The target was the ferrous iron transporter FeoA-like domain-containing protein from Bacillaceae, possibly represented by a single domain.

Target sequence: MTLTELKEGESAYITTLEGVQQLVKKRLLHIGLDEGSYVTLHRILPIGGPCLLECSGQMIGIRRKDARKIKVKKI

Starting minibinder sequence: MKEEQEKFAESVKKIVKKLFKKYGVDVDEVKINLDVFEESLDDLVESEIEDEEEFIEYILQIFKMLLEALLFNGDISASQAKSIFKEFREAVLN

Predicted structure:
């Protein structure tokens, strides 16, 4: 499943970042988010806008088009 | 039109930077989340929302998400977040 398919408050492990643009991958890696990271979807709007993710005590926004390319696995 | 929404989105970005300067929020320290906010405004314009009230409502919600991230990270206080959002809303609606 993709990151955008989580519900608010749900947590999952990142399984792949393969489809994500390199600049976005660098941005995520800079904050310590990579494949295998445990993340929680904090906010997502019904129609659009960014997703808010919590990872390791940090909150980061990710554009919806990038979040659609992030694969996750729920526990 | 889409061109009007683009001009409005650019003015919103300027409003945010002015408010952050006023409240002592260093844009370089919050750059990652600020960049995502600005990129998300551009995405909103590309979505071609026709209803002007709906377009404005999404702008307000996206900015609220930026402030929520900054608050969670300790970049701003709860008092600052409340004041910044109030001023932002007034600037965007007027």
């Amino acid at each position: 499943m993709t990151l955008t398919e989580l519900k608010e408050g749900e947590s999952a492990y990142i399984t792949t970042l393969e489809g994500v643009q390199q600049l976005v991958k660098k941005r995520l890696l800079h904050i310590g988010l990579d494949e295998g990271s445990y993340v929680t979807l904090h906010r997502i709007l019904p129609i659009g806008g960014p997703c808010l993710l919590e990872c390791s005590g940090q909150m980061i926004g990710i554009r919806r088009k990038d979040a659609r390319k992030i694969k996750v696995k729920k526990i | 039109m889409k061109e009007e929404q683009e001009k409005f989105a650019e003015s919103v970005k300027k409003i945010v930077k002015k408010l952050f300067k006023k409240y002592g929020v260093d844009v370089d320290e919050v750059k990652i989340n600020l960049d995502v906010f600005e990129e998300s405004l551009d995405d909103l314009v590309e979505s071609e929302i026709e209803d002007e009230e709906e377009f404005i409502e999404y702008i307000l919600q996206i900015f609220k998400m930026l402030l929520e991230a900054l608050l969670f990270n300790g970049d701003i206080s709860a008092s600052q977040a409340k004041s910044i959002f109030k001023e932002f809303r007034e600037a965007v609606l007027n």

All structures and effects described here were computed predictions, and none was confirmed by experiment.

The I32H/M65G mutant was expected to perform much like the starting design, which remained the baseline (the best design so far). In binder helix 2, His32 traded contacts with target Arg27 and His30 for Ile31 and a hydrogen bond to the Gly61 backbone. In helix 3, Gly65 lost nearly all of methionine's packing on target Arg43, Leu45, Pro50, Cys51 and Leu52. The two changes may have offset each other.

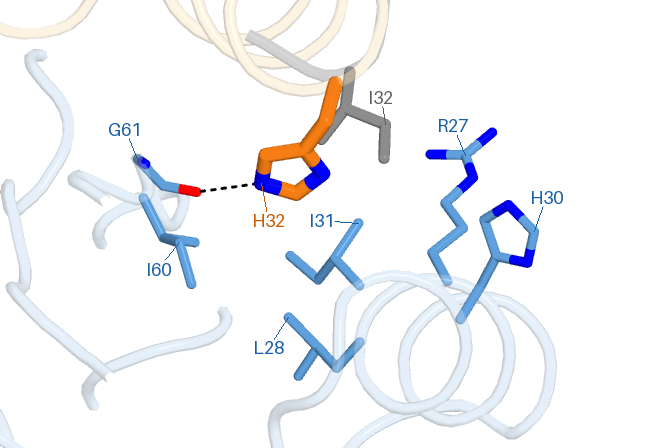
I32H near target Arg27, His30, Ile31 and Gly61, with the old side chain gray, the new one orange and target residues blue. These views use one predicted model apiece and draw its polar contacts as dashes; a bond that most other predictions lack is treated as absent in the text.

D43S with Q61V was expected to hurt severely. Binder Asp43 had formed salt bridges with target Arg63 and Lys65, whereas the neutral serine only grazed Arg63. Binder Val61 rested on target Ile47 instead of Leu45. Losing the charge pairing seemed the likelier cause, although it was not tested alone.

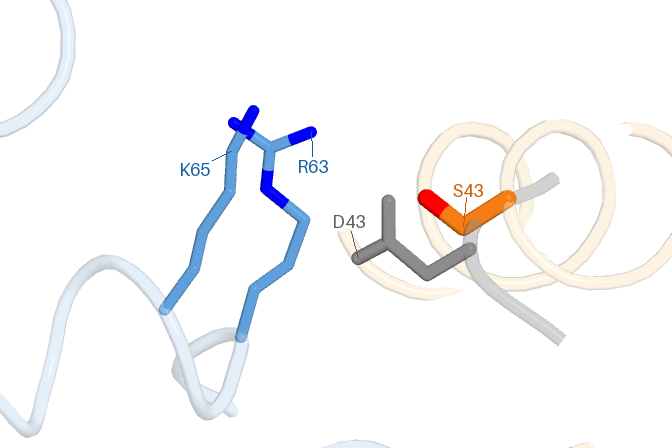
D43S beside target Arg63 and Lys65.

The N33D/E39K mutant was also expected to hurt greatly, and it could not be placed reliably on the target. Binder Asn33 had hydrogen-bonded to the backbone of target Met59 and Gly61, and binder Glu39 had paired with target Arg27. Aspartate lacks the amide's hydrogen-bond donor, and lysine would plausibly be repelled by target Arg27 and Arg63.

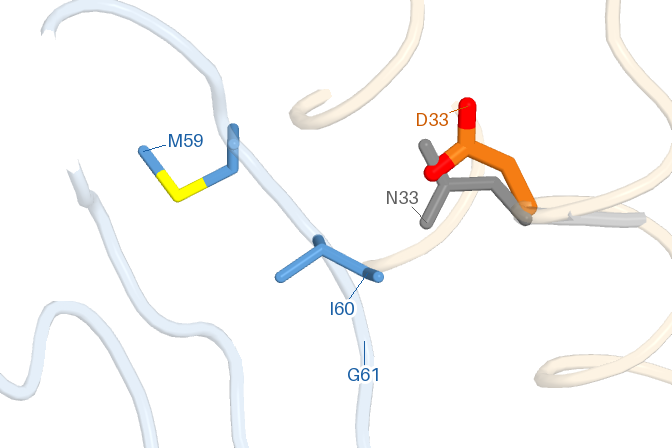
N33D near target Met59, Ile60 and Gly61, with the mutant superimposed on the baseline pose.

Pairing N33D with E68Q made little predicted difference. Binder Asp33 lost both backbone hydrogen bonds and Gln68 lost the salt bridge to target Arg43, though binder Gln61 gained a hydrogen bond to that arginine, perhaps compensating. That Asp33 was tolerated here pointed toward E39K as the main liability in the preceding mutant.

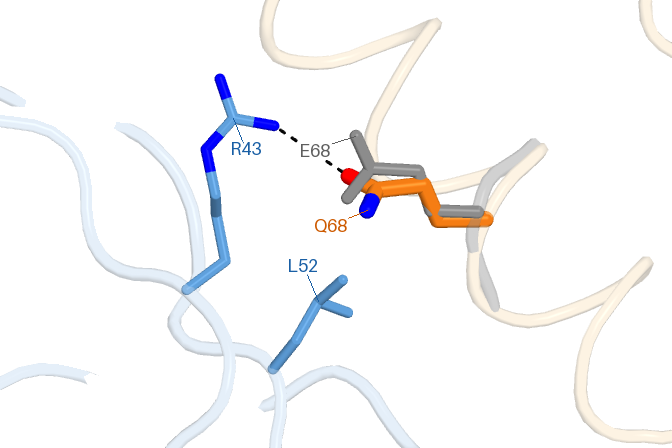
E68Q beside target Arg43 and Leu52.

A large penalty was expected from D43N with F72L, which yielded no dependable model of the complex. Asparagine removed the charge that had paired with target Arg63 and Lys65. Leucine replaced a binder ring that had lain across target Glu54, Gly57, Gln58 and Met59. Either loss could have been responsible.

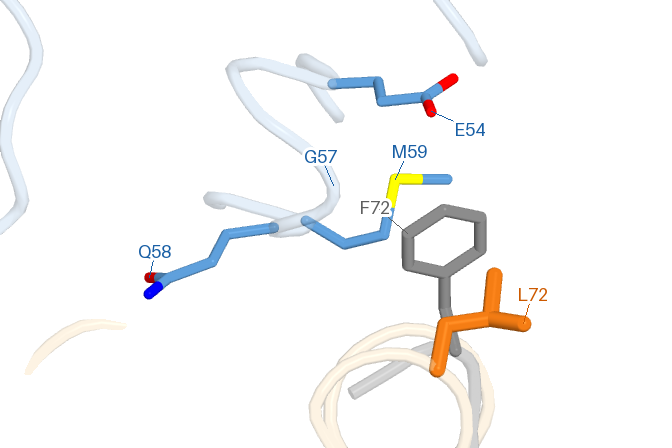
F72L with target Glu54, Gly57, Gln58 and Met59.

Together, E57G and M65G were expected to hurt. Binder position 57 made no lasting target contact with either residue, and Gly65 again only brushed target Leu45 and Leu52. Two glycines may have destabilized helix 3, and His32, which accompanied the earlier neutral result, was absent.

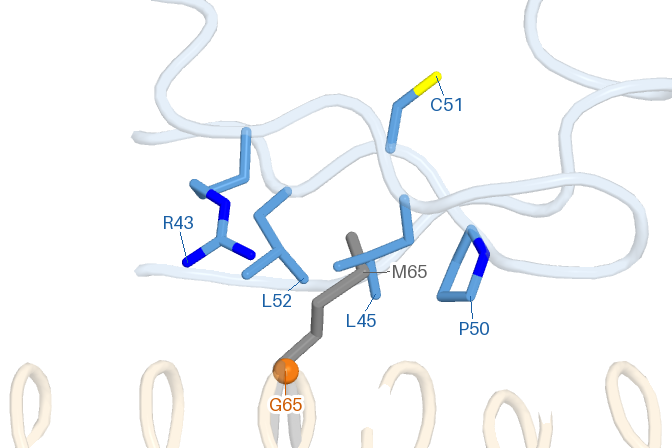
M65G facing target Arg43, Leu45, Pro50, Cys51 and Leu52.

M65Y with E68D was likewise expected to hurt. Binder Tyr65 reached target Ile44 but gave up Pro50 and Cys51, suggesting that the rigid ring could not settle where methionine had. Binder Asp68 kept its negative charge, yet the shorter side chain no longer formed a salt bridge with target Arg43.

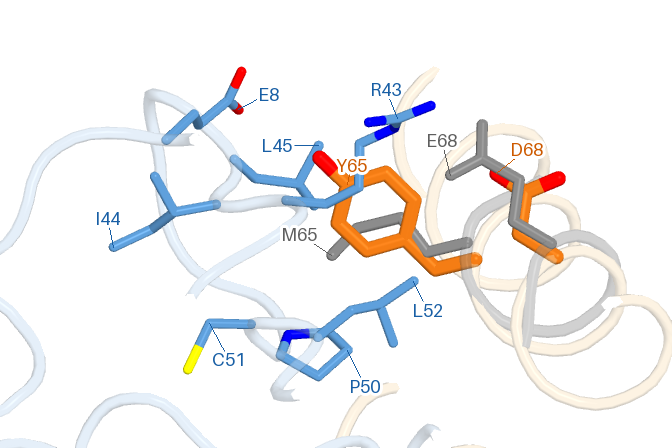
M65Y and E68D near target Arg43, Ile44, Leu45, Pro50 and Leu52.

The triple mutant V36Y/Y58M/M65I was expected to hurt badly. Binder Tyr36 extended beyond valine's contacts with target Gly61 and Ile62 to Arg27, Ile60 and Arg63. Binder Met58 kept the contact with target Ile47, while Ile65 lost Arg43 and Cys51. The broader reach of Tyr36 may have reflected crowding, but the contacts did not identify a cause.

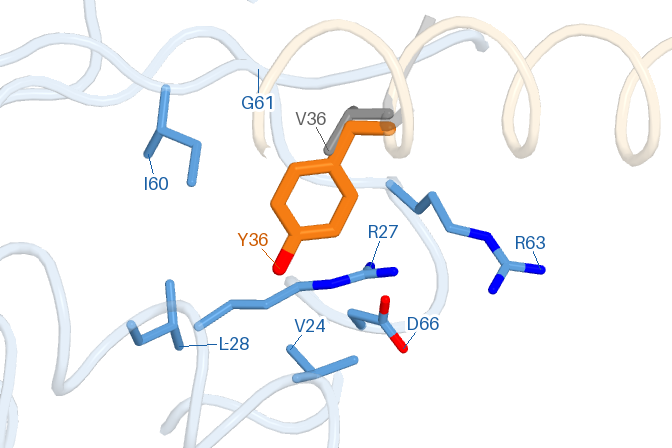
V36Y among target Arg27, Ile60, Gly61 and Arg63.

For D35S with N73H, the expectation was that the pair would hurt. Binder Ser35 lost aspartate's marginal contact with target Arg27. Binder His73 kept the hydrogen bond to the target Met59 backbone but leaned on Gln58 instead of Met59. These small shifts did not clearly explain the decline.

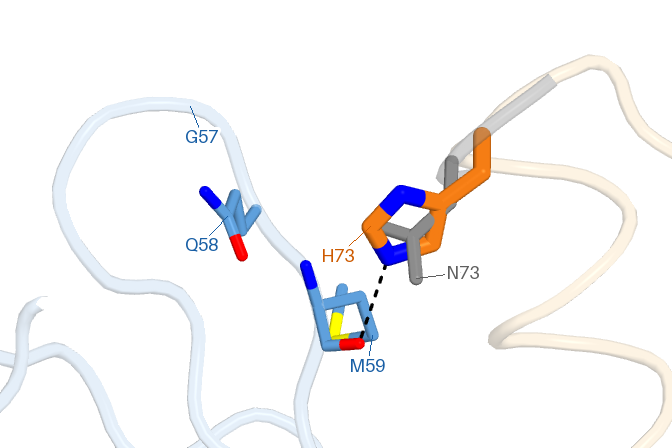
N73H beside target Gly57, Gln58 and Met59.

Combining E68Q and F72L was expected to hurt substantially. Binder Gln68 again lost its salt bridge to target Arg43, and Leu72 touched target His42 and Met59 while leaving Glu54, Gly57 and Gln58. Since E68Q had been tolerated alongside N33D, loss of the flat phenyl ring was the more probable cause.

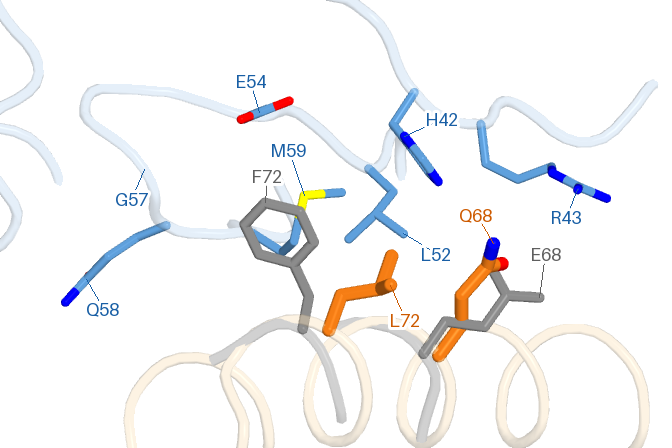
F72L and E68Q near target His42, Arg43, Glu54, Gly57, Gln58 and Met59.

D43S, M65Q and F72Y together were expected to hurt heavily and left the binding mode uncertain. The substitutions removed the charge facing target Arg63 and Lys65, put an amide against a largely nonpolar patch, and added a hydroxyl to the binder's ring at 72. Their effects could not be separated, but every mutant lacking binder Asp43 had fared very poorly.

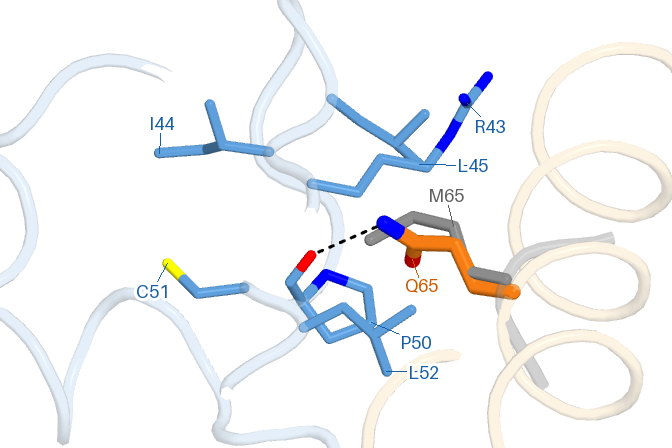
M65Q with target Arg43, Leu45, Pro50, Cys51 and Leu52.

The N33Y/S40G mutant was expected to hurt. Binder Tyr33 kept the hydrogen bond to the target Met59 backbone but lost that to Gly61. Binder Gly40 exchanged serine's packing on target Pro50 for a backbone hydrogen bond with Gly49. Binder Val36 also shifted from target Ile62 to Pro50, so helix 2 may have been seated less well.

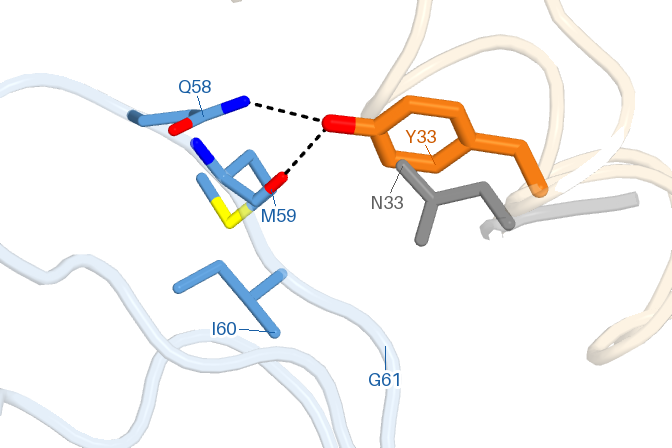
N33Y beside target Met59, Ile60 and Gly61.

K18R, I62Y and K64D together were expected to help, and this mutant became the baseline. Binder Tyr62 retained isoleucine's contacts with target Gly49 and Pro50, added Leu45 and Gly48, and hydrogen-bonded to the Gly49 backbone. A glycine-rich loop leaves its backbone accessible, which may suit a ring bearing a hydroxyl. Binder Asp64 formed a salt bridge with target Arg43, where lysine had made no stable contact. Position 18, in helix 1, remained outside the interface.

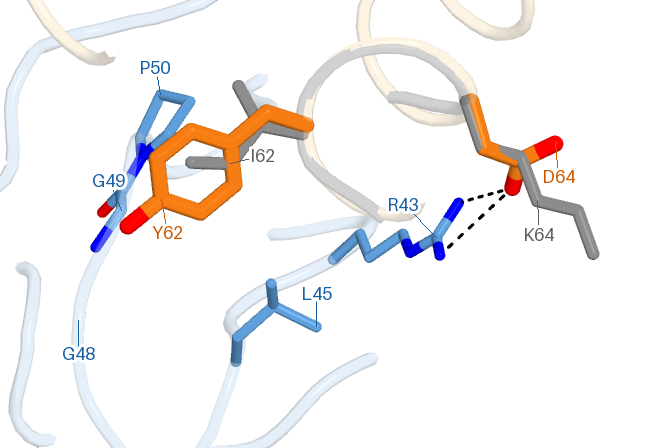
I62Y and K64D with target Arg43, Leu45, Gly48, Gly49 and Pro50.

On this baseline, I32H with M65A was expected to help, and both were carried forward. Binder His32 again touched target Ile31 and hydrogen-bonded to the Gly61 backbone, whereas isoleucine here had contacted only Arg27. Binder Ala65 kept target Arg43, Leu45 and Leu52 but released Pro50 and Cys51. Binder Tyr62 gained a hydrogen bond to the target Pro46 backbone, and Leu44 reached target Ile47. With Tyr62 covering Pro50, a long side chain at 65 may have become unnecessary.

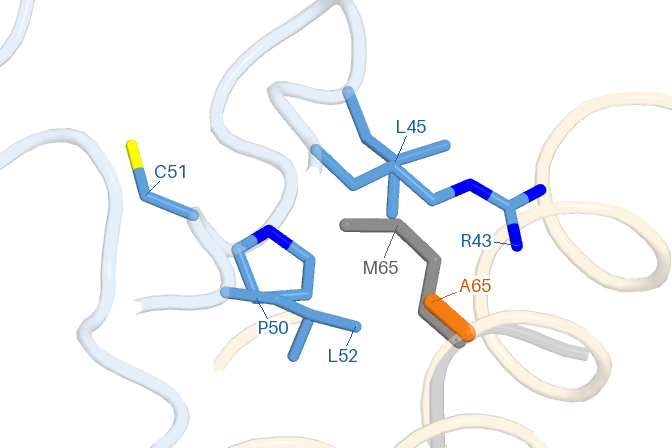
M65A facing target Arg43, Leu45, Pro50, Cys51 and Leu52.

L44Y with D64Y was expected neither to help nor to hurt appreciably, and was not retained. Binder Tyr44 sat against target Ile47 as leucine had, while Tyr64 lost the salt bridge to target Arg43. Binder Glu68 gained a hydrogen bond to target His42. The Asp64 bridge thus appeared dispensable, perhaps because Glu68 also engaged Arg43.

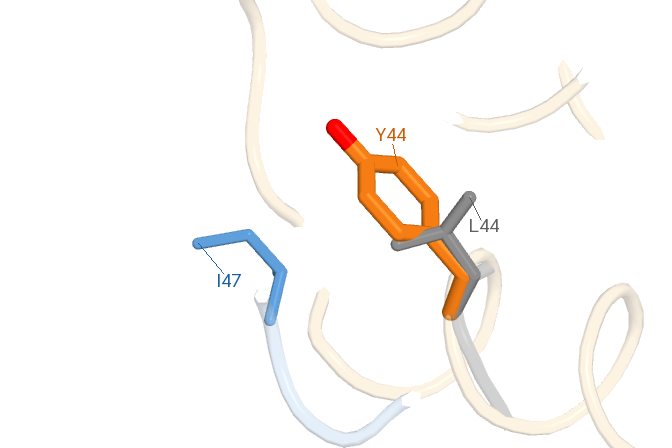
L44Y beside target Ile47.

The E39W/E68I/N73Y mutant was expected to hurt markedly. Binder Trp39 and Ile68 kept some packing but lost the salt bridges to target Arg27 and Arg43, respectively. Binder Tyr73 hydrogen-bonded to target Gln58 in place of the Met59 backbone. A new bridge from binder Asp35 to target Arg27 apparently did not make up for these polar losses.

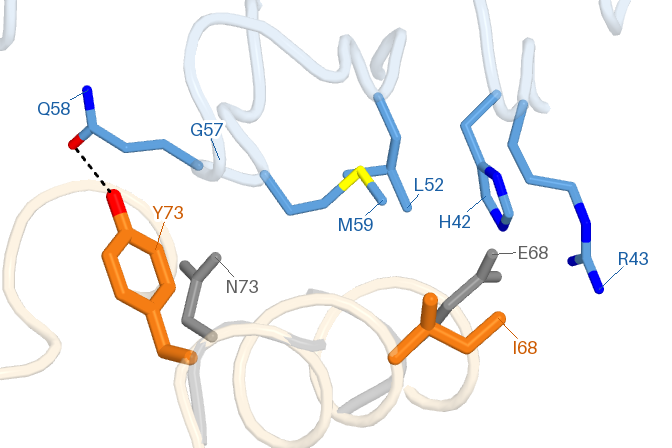
N73Y and E68I near target Arg43, Leu52, Gln58 and Met59.

H32Y, E39Q and N73I were also expected to hurt considerably. Binder Tyr32 kept the hydrogen bond to target Gly61 and added contacts with Arg27 and Ile60. However, binder Gln39 lost the bridge to target Arg27, and Ile73 lost both packing and hydrogen bonding with target Met59. The shared losses in this and the preceding mutant implicated position 39, position 73 or both.

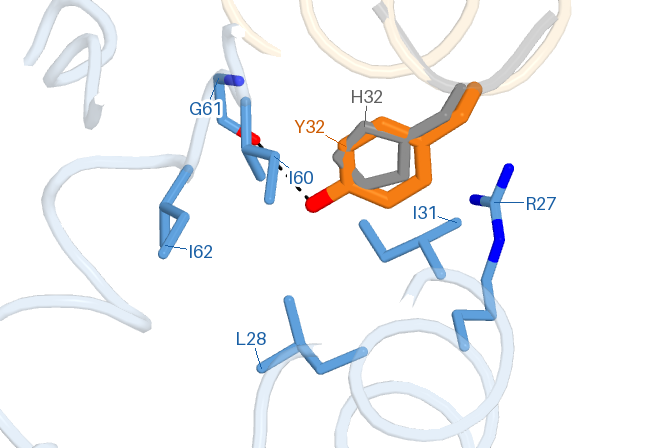
H32Y among target Arg27, Ile31, Ile60 and Gly61.

D35L with A65G was expected to help, giving a new baseline. Binder Leu35 lay against target Arg27, which aspartate had hardly reached, plausibly using the arginine's nonpolar stem. Binder Gly65 made only faint contact with target Arg43 and Leu52, while Tyr62 gained packing on target Pro46 and Glu68 hydrogen-bonded to target His42. Removing the methyl group may have let neighboring residues settle closer, though neither substitution was isolated.

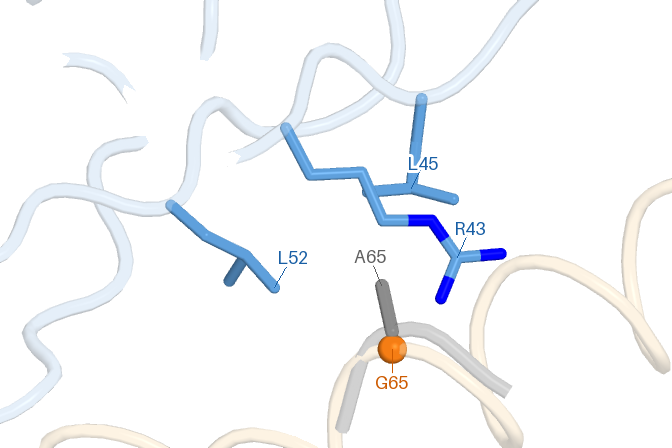
A65G facing target Arg43, Leu45 and Leu52.

This mutant was the best design overall, carrying K18R, I32H, D35L, I62Y, K64D and M65G relative to the start. It was predicted to be far better than the starting design, with a confidently modelled interface.

Final sequence: MKEEQEKFAESVKKIVKRLFKKYGVDVDEVKHNLLVFEESLDDLVESEIEDEEEFIEYILQYFDGLLEALLFNGDISASQAKSIFKEFREAVLN

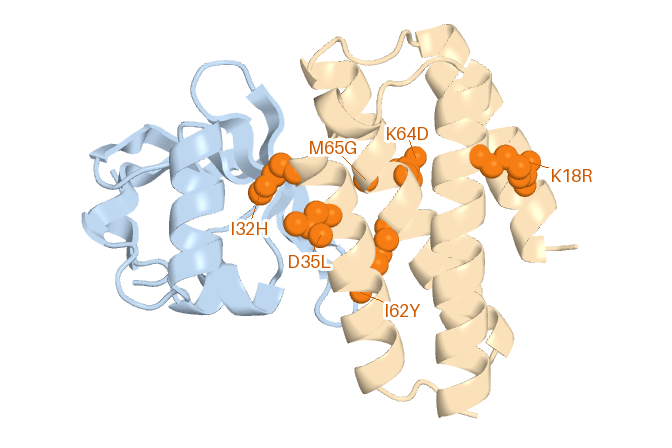
The final complex, with the target pale blue, the binder pale orange and side chains differing from the start shown as orange spheres.

Overall, the predictions favored acidic binder residues opposite the target's basic ones: Asp43 for Arg63 and Lys65, and Glu39 for Arg27. Binder Glu68 and Asp64 both paired with target Arg43, although each could be lost in some context. The backbone of target Met59 and Gly61 was served by polar side chains, namely binder His32, Asn33 and Asn73, with Asn33 replaceable by aspartate in one mutant. Favored packing came from binder Phe72 over target Glu54 and Gly57 to Met59, Leu35 on target Arg27, and Val36 on target Gly61 and Ile62. Binder Tyr62 covered target Leu45 to Pro50 and bonded to that stretch's backbone, and with Tyr62 and His32 present, a small residue at 65 was favored.

The predictions disfavored mutants that neutralized binder Asp43 or replaced Glu39, Phe72 or Asn73, as well as those carrying tyrosine at 33 or 36, or tyrosine, isoleucine or glutamine at 65. Because every substitution was made in combination, these preferences remained inferences.